User: The target is the HPt domain-containing protein from Planctomycetota.
Target sequence: MGESANQPPYDSADMVLSSLLTQDAELWTTSEAFVRTLPARAEALLDALRSGSFERIRSVAHHLKAAGAHCGQRDLCEMAALVEQAAHDHAIDGLALCVHDLTALINRIYGDLRHGEA
Starting binder: MKLLSFSEILKISKNSRAEKEEAIKELRDPDISEEKFAIRVAKIIALMMILGDYTDEDIDEVIKLIDERIKKFGKKSRKQLKALKKYLKSLKFN

A model of the two together, with the target as the first chain:
């Protein structure tokens, strides 16, 4: 089925959300605001990993996955999904690697935005 | 690379929380237009993404606010709100 135009002309929830957000006269830049929160989310992941809190890792990763999908950050969404699943499964050996990979991606995204501002 | 301090990050989160709380309050306003209601639901969803601390209970509360009003709105607004409800449900843990 691929990426053909038969992805249908349904009122997809994503399209409705985007259309409504653009109607607000306030220039709402959810992705810019989201990027500004990324260092705190990386610290929360690392803190949760150090404390051994699978539930906390799962929660932060879940929220990152949703926000990444919303903001068009596909790599972030996919990596957050891997961390969420590993935390859910208590897959401790893979979890630490996934968390460090996710925090490295977060730092790269944040750094690229700050570098581009210079 | 320039990084924001913790206090700067907390201030961004506090402002977004205040905006979300205000938008939720507007959904409870009996005089809100159906068009503005849909826009405010979309804004709440966006702020949930920014804040990153919503729960299934928070999502259910917004859905309930939609369900209380949706039958009184026109067909176009009902279709939009049904799509936004679907989006909200996709954000749930369970």
């Amino acid at each position: 089925m691929g990426e053909s135009a038969n992805q249908p002309p349904y009122d997809s929830a994503d399209m409705v959300l985007s259309s409504l957000l653009t109607q607000d006269a306030e220039l709402w830049t959810t992705s810019e605001a989201f990027v500004r929160t990324l260092p705190a989310r990386a610290e929360a992941l690392l803190d949760a990993l150090r404390s051994g809190s699978f539930e906390r890792i799962r929660s932060v990763a879940h929220h990152l996955k949703a926000a990444g999908a919303h903001c068009g950050q596909r790599d972030l969404c996919e990596m957050a999904a891997l961390v969420e699943q590993a935390a859910h499964d208590h897959a401790i050996d893979g979890l630490a690697l996934c968390v460090h990979d996710l925090t490295a991606l977060i730092n790269r995204i944040y750094g690229d935005l700050r570098h581009g501002e210079a | 690379m320039k990084l924001l301090s913790f206090s700067e990050i907390l201030k961004i989160s506090k402002n977004s929380r205040a905006e979300k709380e205000e938008a939720i309050k507007e959904l409870r306003d009996p005089d809100i237009s159906e068009e503005k209601f849909a826009i405010r639901v979309a804004k709440i969803i966006a702020l949930m993404m920014i804040l990153g601390d919503y729960t299934d209970e928070d999502i259910d509360e917004v859905i309930k606010l939609i369900d209380e009003r949706i039958k009184k709105f026109g067909k176009k607004s009902r279709k939009q709100l049904k799509a936004l409800k679907k989006y909200l449900k996709s954000l749930k843990f369970n």
The structures here are computer models, and every binding effect is a prediction scored from those modelled interfaces, not a measurement. Taking the starting binder as the reference, what does I12L do?

Expert: I12L is predicted to leave binding about unchanged, so the reference stays as it is. I12 sits in the binder's first helix, against the target's R36. L12 makes only light contact with R36 and A33, and the binder's M49 loses its touch on the target's A66. Isoleucine and leucine are equally greasy and nearly the same size, which probably explains the small effect.

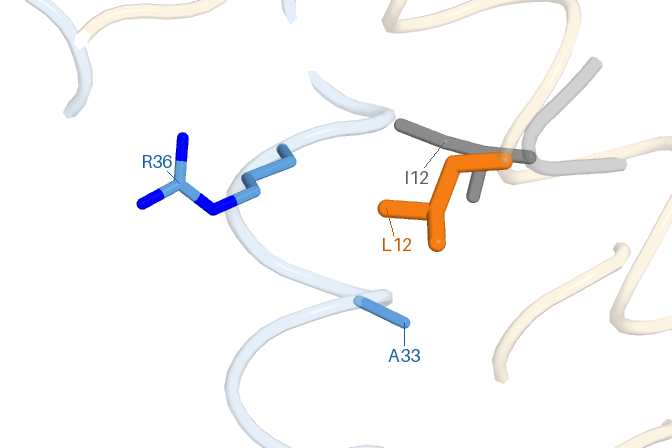
I12L, with the old side chain in gray, the new one in orange and the target's A33 and R36 in blue. Throughout, dashed lines are the polar contacts of just the one model drawn; the text goes by what most predictions agree on, which may be fewer bonds.

User: What happens when K2L and F93Q are made together?

Expert: The double mutant is predicted to diminish binding greatly, and neither mutation is kept. In the reference, K2 only grazes the target's Y110 and R114 from a loop near the start of the chain. F93, in the loop near the far end, lies against R58, S59, H62 and H63 of the target. The mutant has no reliably modelled interface, so its new contacts can't be read. Swapping an aromatic ring for a polar amide at 93 may well hurt, but the pair doesn't show which mutation is responsible.

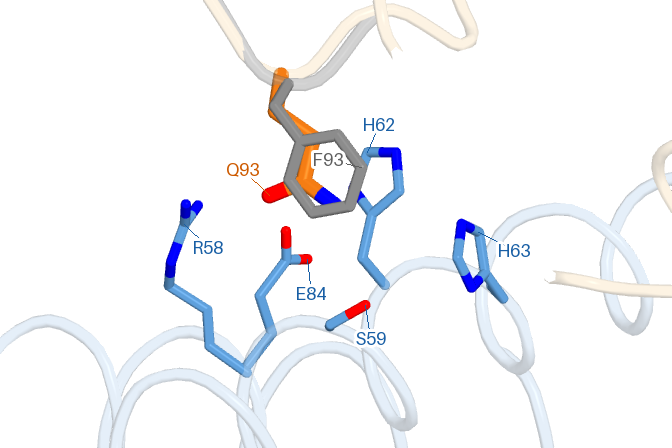
F93Q, with the mutant laid onto the reference pose, beside the target's R58, S59, H62, H63 and E84.

User: And L4F together with F93H?

Expert: This mutant, too, is predicted to diminish binding greatly, and the reference doesn't change. L4 is a loop residue that touches the target's R36 and hydrogen-bonds to Y110 through its backbone; F93 has the histidine-rich contacts just described. Again the model settles on no dependable interface. Histidine is more polar than phenylalanine and would bring a possible positive charge close to the target's R58, a plausible drawback, but L4F could equally be at fault.

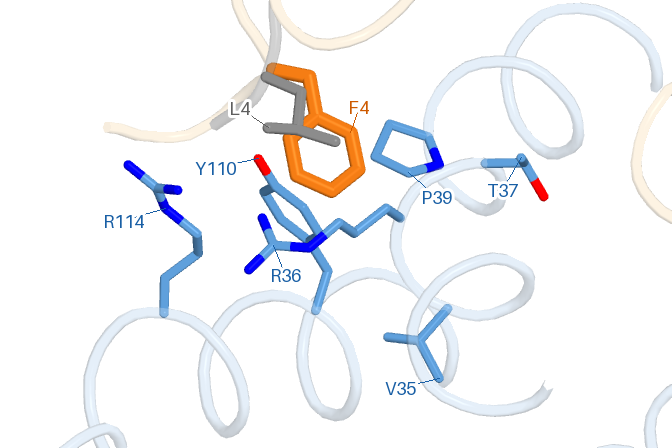
L4F beside the target's V35, R36, T37, P39, Y110 and R114.

User: Next is a single mutation in the second helix, I50T. How does it fare?

Expert: I50T is predicted to diminish binding, so I50 stays. This isoleucine rests on the target's T30 and A33, while its backbone hydrogen-bonds to R41. With threonine there, the interface is no longer modelled with confidence. The likely reason is lost greasy surface: threonine is smaller and carries a hydroxyl where the reference offers only hydrocarbon.

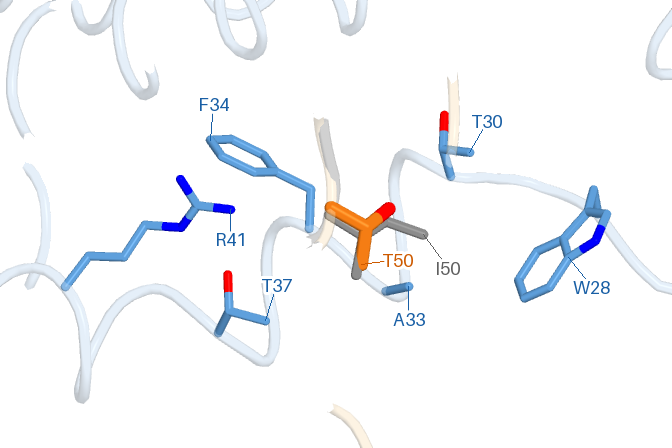
I50T beside the target's W28, T30, A33, F34, T37 and R41.

User: What does Y87I do in the fourth helix?

Expert: It is predicted to boost binding, and Y87I is carried into the reference. Y87 lies against the target's A13, D14 and L17. I87 keeps A13 and L17, gives up D14 and reaches H70. Nearby, the binder's A83 gains contact with A13, while M49 loses A66. An all-hydrocarbon side chain probably suits the greasy A13 and L17 better than a tyrosine with its hydroxyl.

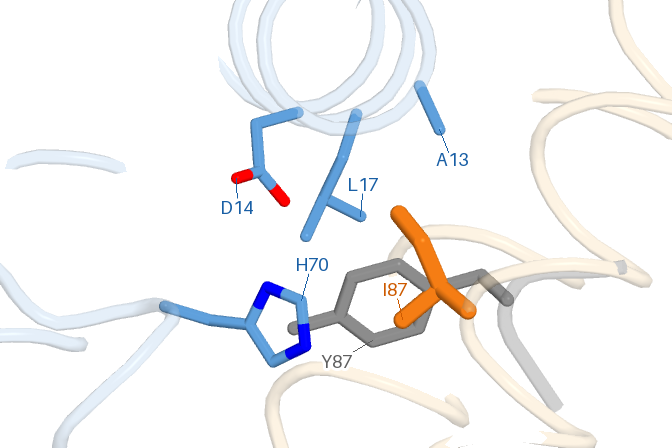
Y87I beside the target's A13, D14, L17 and H70.

User: With I87 in the reference, what about L51Y?

Expert: The predicted binding is about the same, so L51 remains. L51, near the end of the second helix, has only slight contact with the target's R41. Y51 reaches T37 and forms a backbone hydrogen bond to R41. Elsewhere the binder's L3 meets E32, L4 bonds to R36 through its backbone and M49 touches L17, but Y54 loses its backbone bond to H63. The gains look larger than the loss on paper, so the contacts don't really explain the flat result.

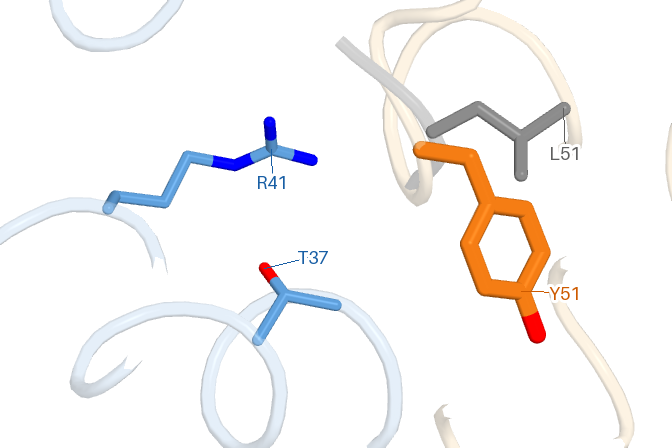
L51Y beside the target's T37 and R41.

User: How about another tyrosine, L91Y?

Expert: L91Y is predicted to diminish binding, and the reference keeps L91. At the end of the fourth helix, L91 touches the target's A66 and hydrogen-bonds to H62 through its backbone. Y91 retains both and adds contact with H70. Nothing in that list accounts for the drop; the extra bulk and the hydroxyl may simply fit poorly here.

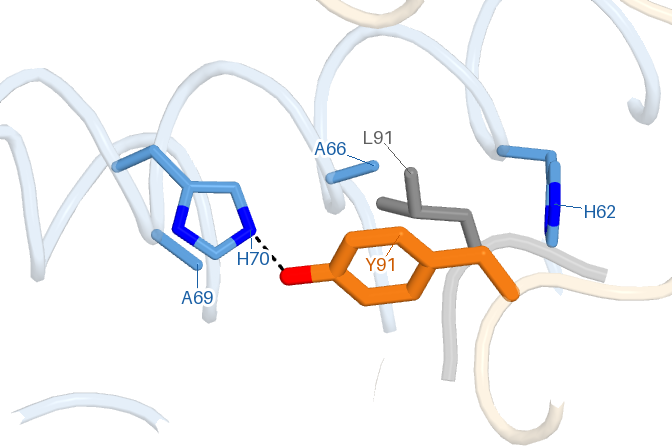
L91Y beside the target's H62, A66, A69 and H70.

User: And A42I with M49R, both in the second helix?

Expert: Together they are predicted to diminish binding greatly, and neither is adopted. A42 sits against the target's L20 and L21. M49 covers A67, H70 and C71, and its backbone bonds to R41. The mutant yields no trustworthy interface. Putting arginine's charge on a largely greasy patch is a likely problem, though the larger side chain at 42 could contribute, and the pair can't separate the two.

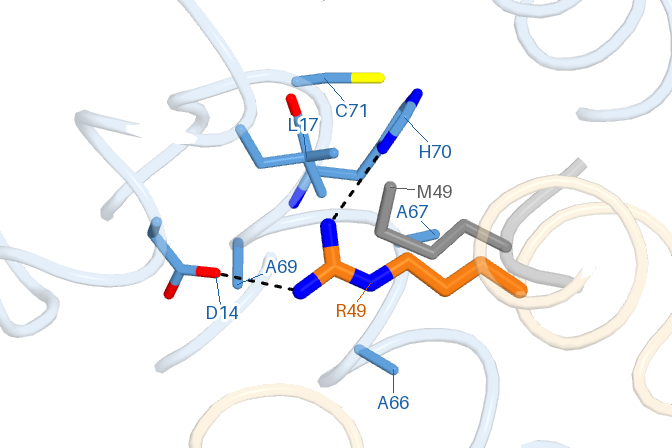
M49R beside the target's D14, L17, A66, A67, A69, H70 and C71.

User: What about M1S, at the very start of the chain?

Expert: M1S is predicted to boost binding, and S1 joins I87 in the reference. Yet neither M1 nor S1 makes a steady contact with the target. The contacts offer no reason for the gain, so it is safer to record it than to build a rule on it.

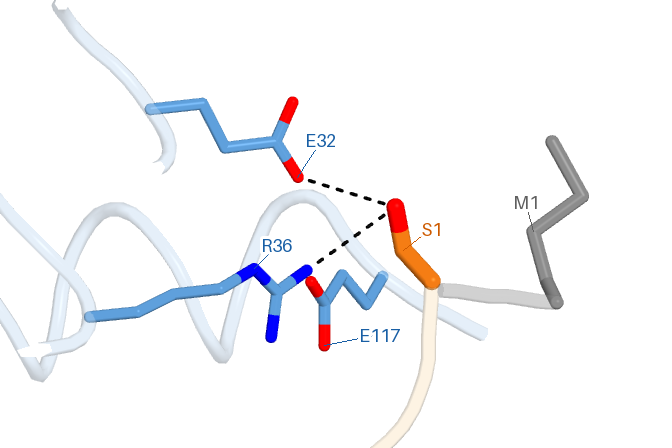
M1S, with the target's E32, R36 and E117 drawn nearby.

User: Does I12L behave differently in this updated reference?

Expert: No, its predicted effect is again close to nil, and I12 stays. In this reference neither I12 nor L12 holds a steady contact with the target. A swap between two similar greasy residues at a spot the target hardly feels would be expected to matter little.

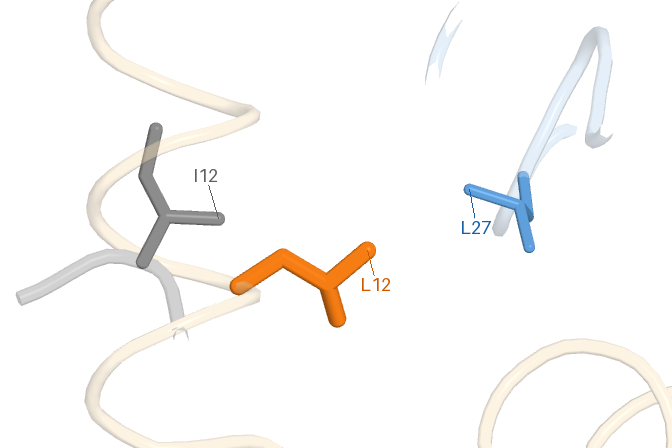
I12L in the updated reference, with the target's L27 drawn nearby.

User: S90R places a positive charge in the fourth helix. What follows?

Expert: S90R is predicted to diminish binding greatly, so S90 is retained. S90 hydrogen-bonds to the target's H70. R90 instead forms salt bridges with D11 and D14, an obvious match of opposite charges. But around it the binder's M49 loses C71, I87 loses H70 and L91 loses A66. Those losses perhaps outweigh what the new charge pairs bring.

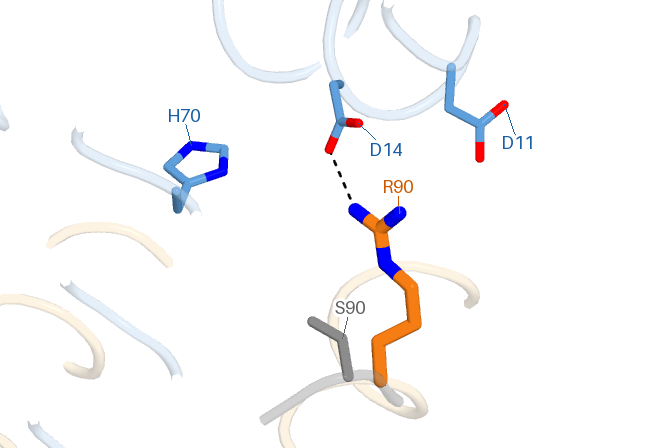
S90R beside the target's D11, D14 and H70.

User: What does A46H do in the second helix?

Expert: By itself, A46H is predicted to diminish binding greatly, and the reference keeps A46. The small A46 touches the target's L21 and T30. H46 reaches L21, L27 and H70, and hydrogen-bonds to H70. The binder's L4 also gains R36, but M49 loses C71, Y54 its backbone bond to H63, and Q80 its contact with L20. One reading is that the larger side chain disturbs its neighbours more than its own bond repays.

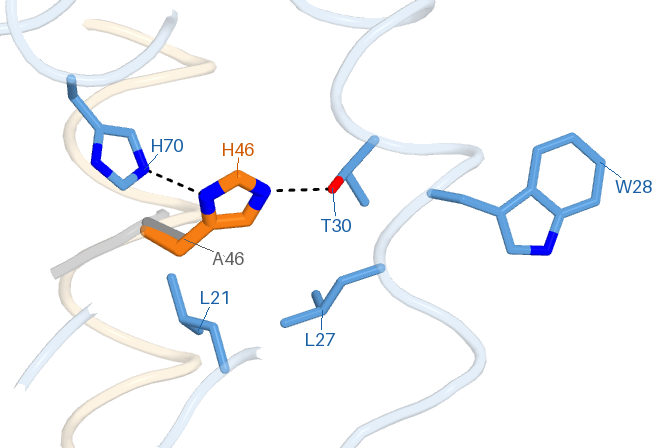
A46H beside the target's L21, L27, W28, T30 and H70.

User: And A46H combined with F93V?

Expert: The pair is predicted to boost binding, and both mutations enter the reference, alongside S1 and I87. H46 again bonds to the target's H70 and now lies against L21, L27 and T29. V93 keeps S59 and H62, drops its contact with R58's side of the old set and gains a backbone hydrogen bond to R58. The whole binder shifts: I39 meets D24, I50 meets F34 and S90 bonds to H62 through its backbone, while M49 loses C71 and both G52 and Y54 lose backbone bonds to H63. Since A46H alone does badly, the benefit depends on the combination; F93V alone is untested. A smaller residue at 93 may give the binder room to resettle around H46.

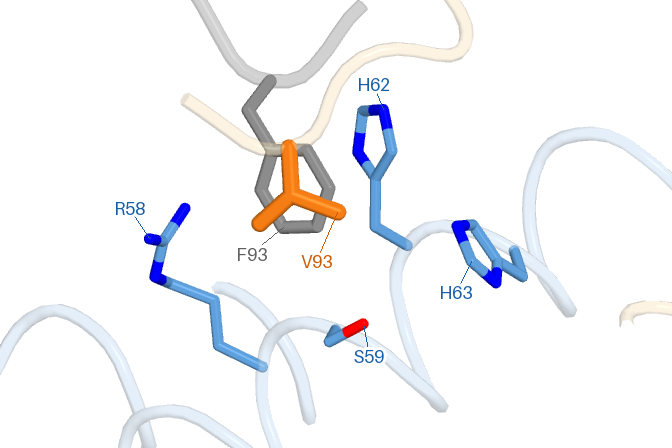
F93V beside the target's R58, S59, H62 and H63.

User: In this new reference, what do K2P and S90R do together?

Expert: Predicted binding holds about level, so neither is carried forward. K2 and P2 both lack steady target contact. R90 again pairs with the target's D11 and D14, but here position 90 keeps its backbone bond to H62, and the binder's K86 adds a salt bridge with D11. Extra charge pairs bring no visible gain, possibly because such pairs at a surface already interact well with water.

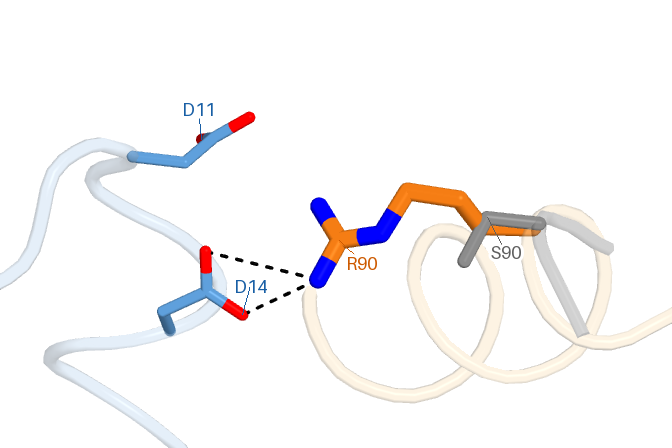
S90R in the new reference, beside the target's D11 and D14.

User: And L10Y with S90R?

Expert: Once more the predicted change is negligible, and the reference stands. Position 10, in the first helix, has no steady target contact as leucine or tyrosine. R90 and K86 make the same salt bridges as before, and I50 gains T30. Against that, the binder's R40 loses its salt bridge with D24, I39 loses D24, and the binder's E19 comes near the target's E26, a pairing of like charges. Gains and losses may roughly cancel.

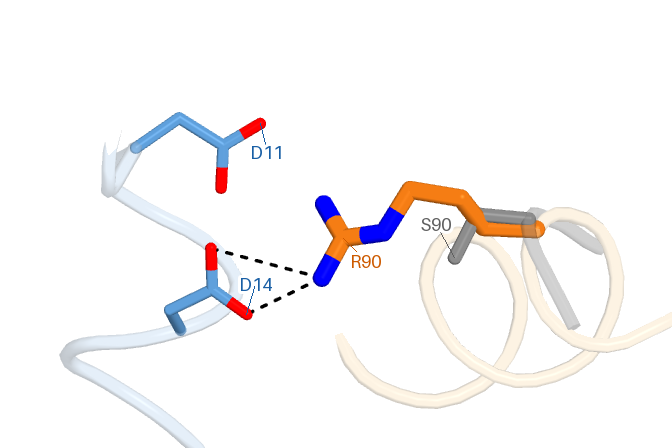
S90R, from the mutant that also carries L10Y, beside the target's D11 and D14.

User: Position 91 again, this time L91I?

Expert: L91I is predicted to diminish binding, so L91 stays. L91 lightly touches the target's H62, H63 and A66; I91 rests on A66. The binder's L4 gains E32 and V93 gains H63, while R40 loses its salt bridge with D24. That lost bridge is a weak explanation, because it also vanishes in the L10Y and S90R mutant, where binding holds level. Isoleucine is as greasy as leucine, so side-chain shape may matter here.

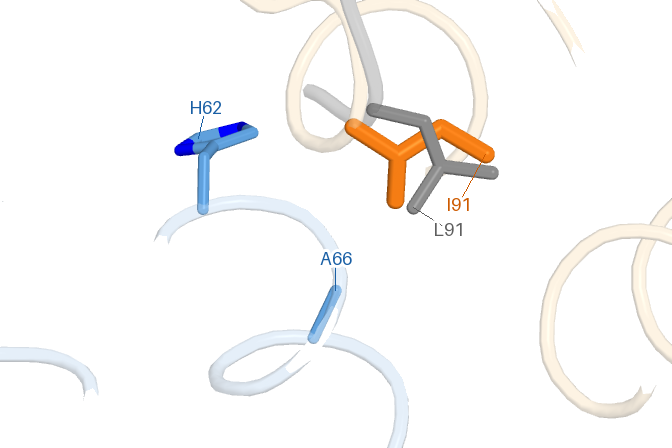
L91I beside the target's H62 and A66.

User: What about K2P alone?

Expert: K2P is predicted to make almost no difference, and K2 is kept. P2 brushes the target's R114, where K2 has no steady contact, and R40 again loses its bridge to D24. Position 2 lies at the fringe of the interface, which fits the muted response.

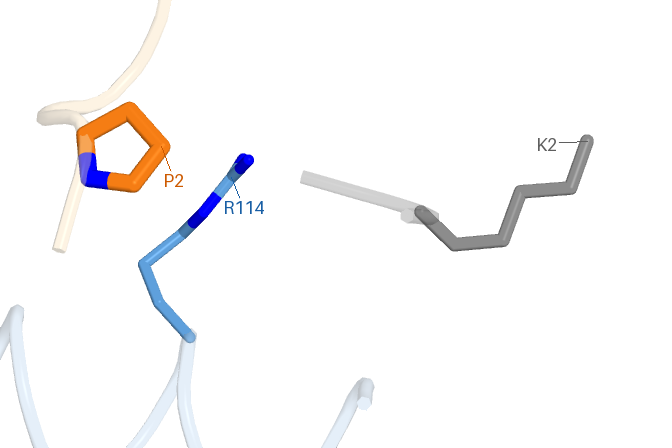
K2P, with the reference binder laid onto the mutant's pose, near the target's R114.

User: Which design is the best overall, then, and what does this target want from a binder?

Expert: The best is the reference carrying Y87I, M1S, A46H and F93V, predicted to bind far better than the starting binder.
Final binder: SKLLSFSEILKISKNSRAEKEEAIKELRDPDISEEKFAIRVAKIIHLMMILGDYTDEDIDEVIKLIDERIKKFGKKSRKQLKALKKILKSLKVN

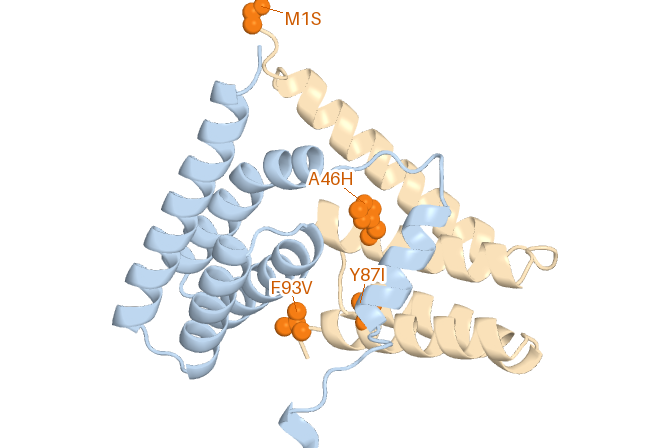
The whole final complex, with the target in pale blue, the binder in pale orange and the side chains that differ from the start as orange spheres.

The predictions favor a greasy core supplied by the binder's second and fourth helices. A38, A42, I45, A83, L84 and I87 meet the target's A13, V16, L17, L20 and L21. At 87, hydrocarbon does better than tyrosine. I50 should stay greasy against T29, A33 and F34, since threonine weakens the prediction. M49 covers A67 and H70, and arginine looks risky there, though it was tried only alongside A42I. L91 is best left as leucine: both tyrosine and isoleucine do worse.

Polar groups help at particular places. R40 and K43 can pair with the target's D24, although losing R40's bridge is not always costly. H46 bonds to H70, but is favored only together with V93. At 93, valine works in that pairing, while glutamine and histidine appear only in failing double mutants, so the case against them is suggestive, not settled.

Avoid counting contacts as if each were a gain. R90 finds two acidic partners every time, yet ranges from strongly harmful to neutral depending on the rest of the binder. Positions 2, 10 and 12 offer little leverage, and the benefit of S1 remains unexplained.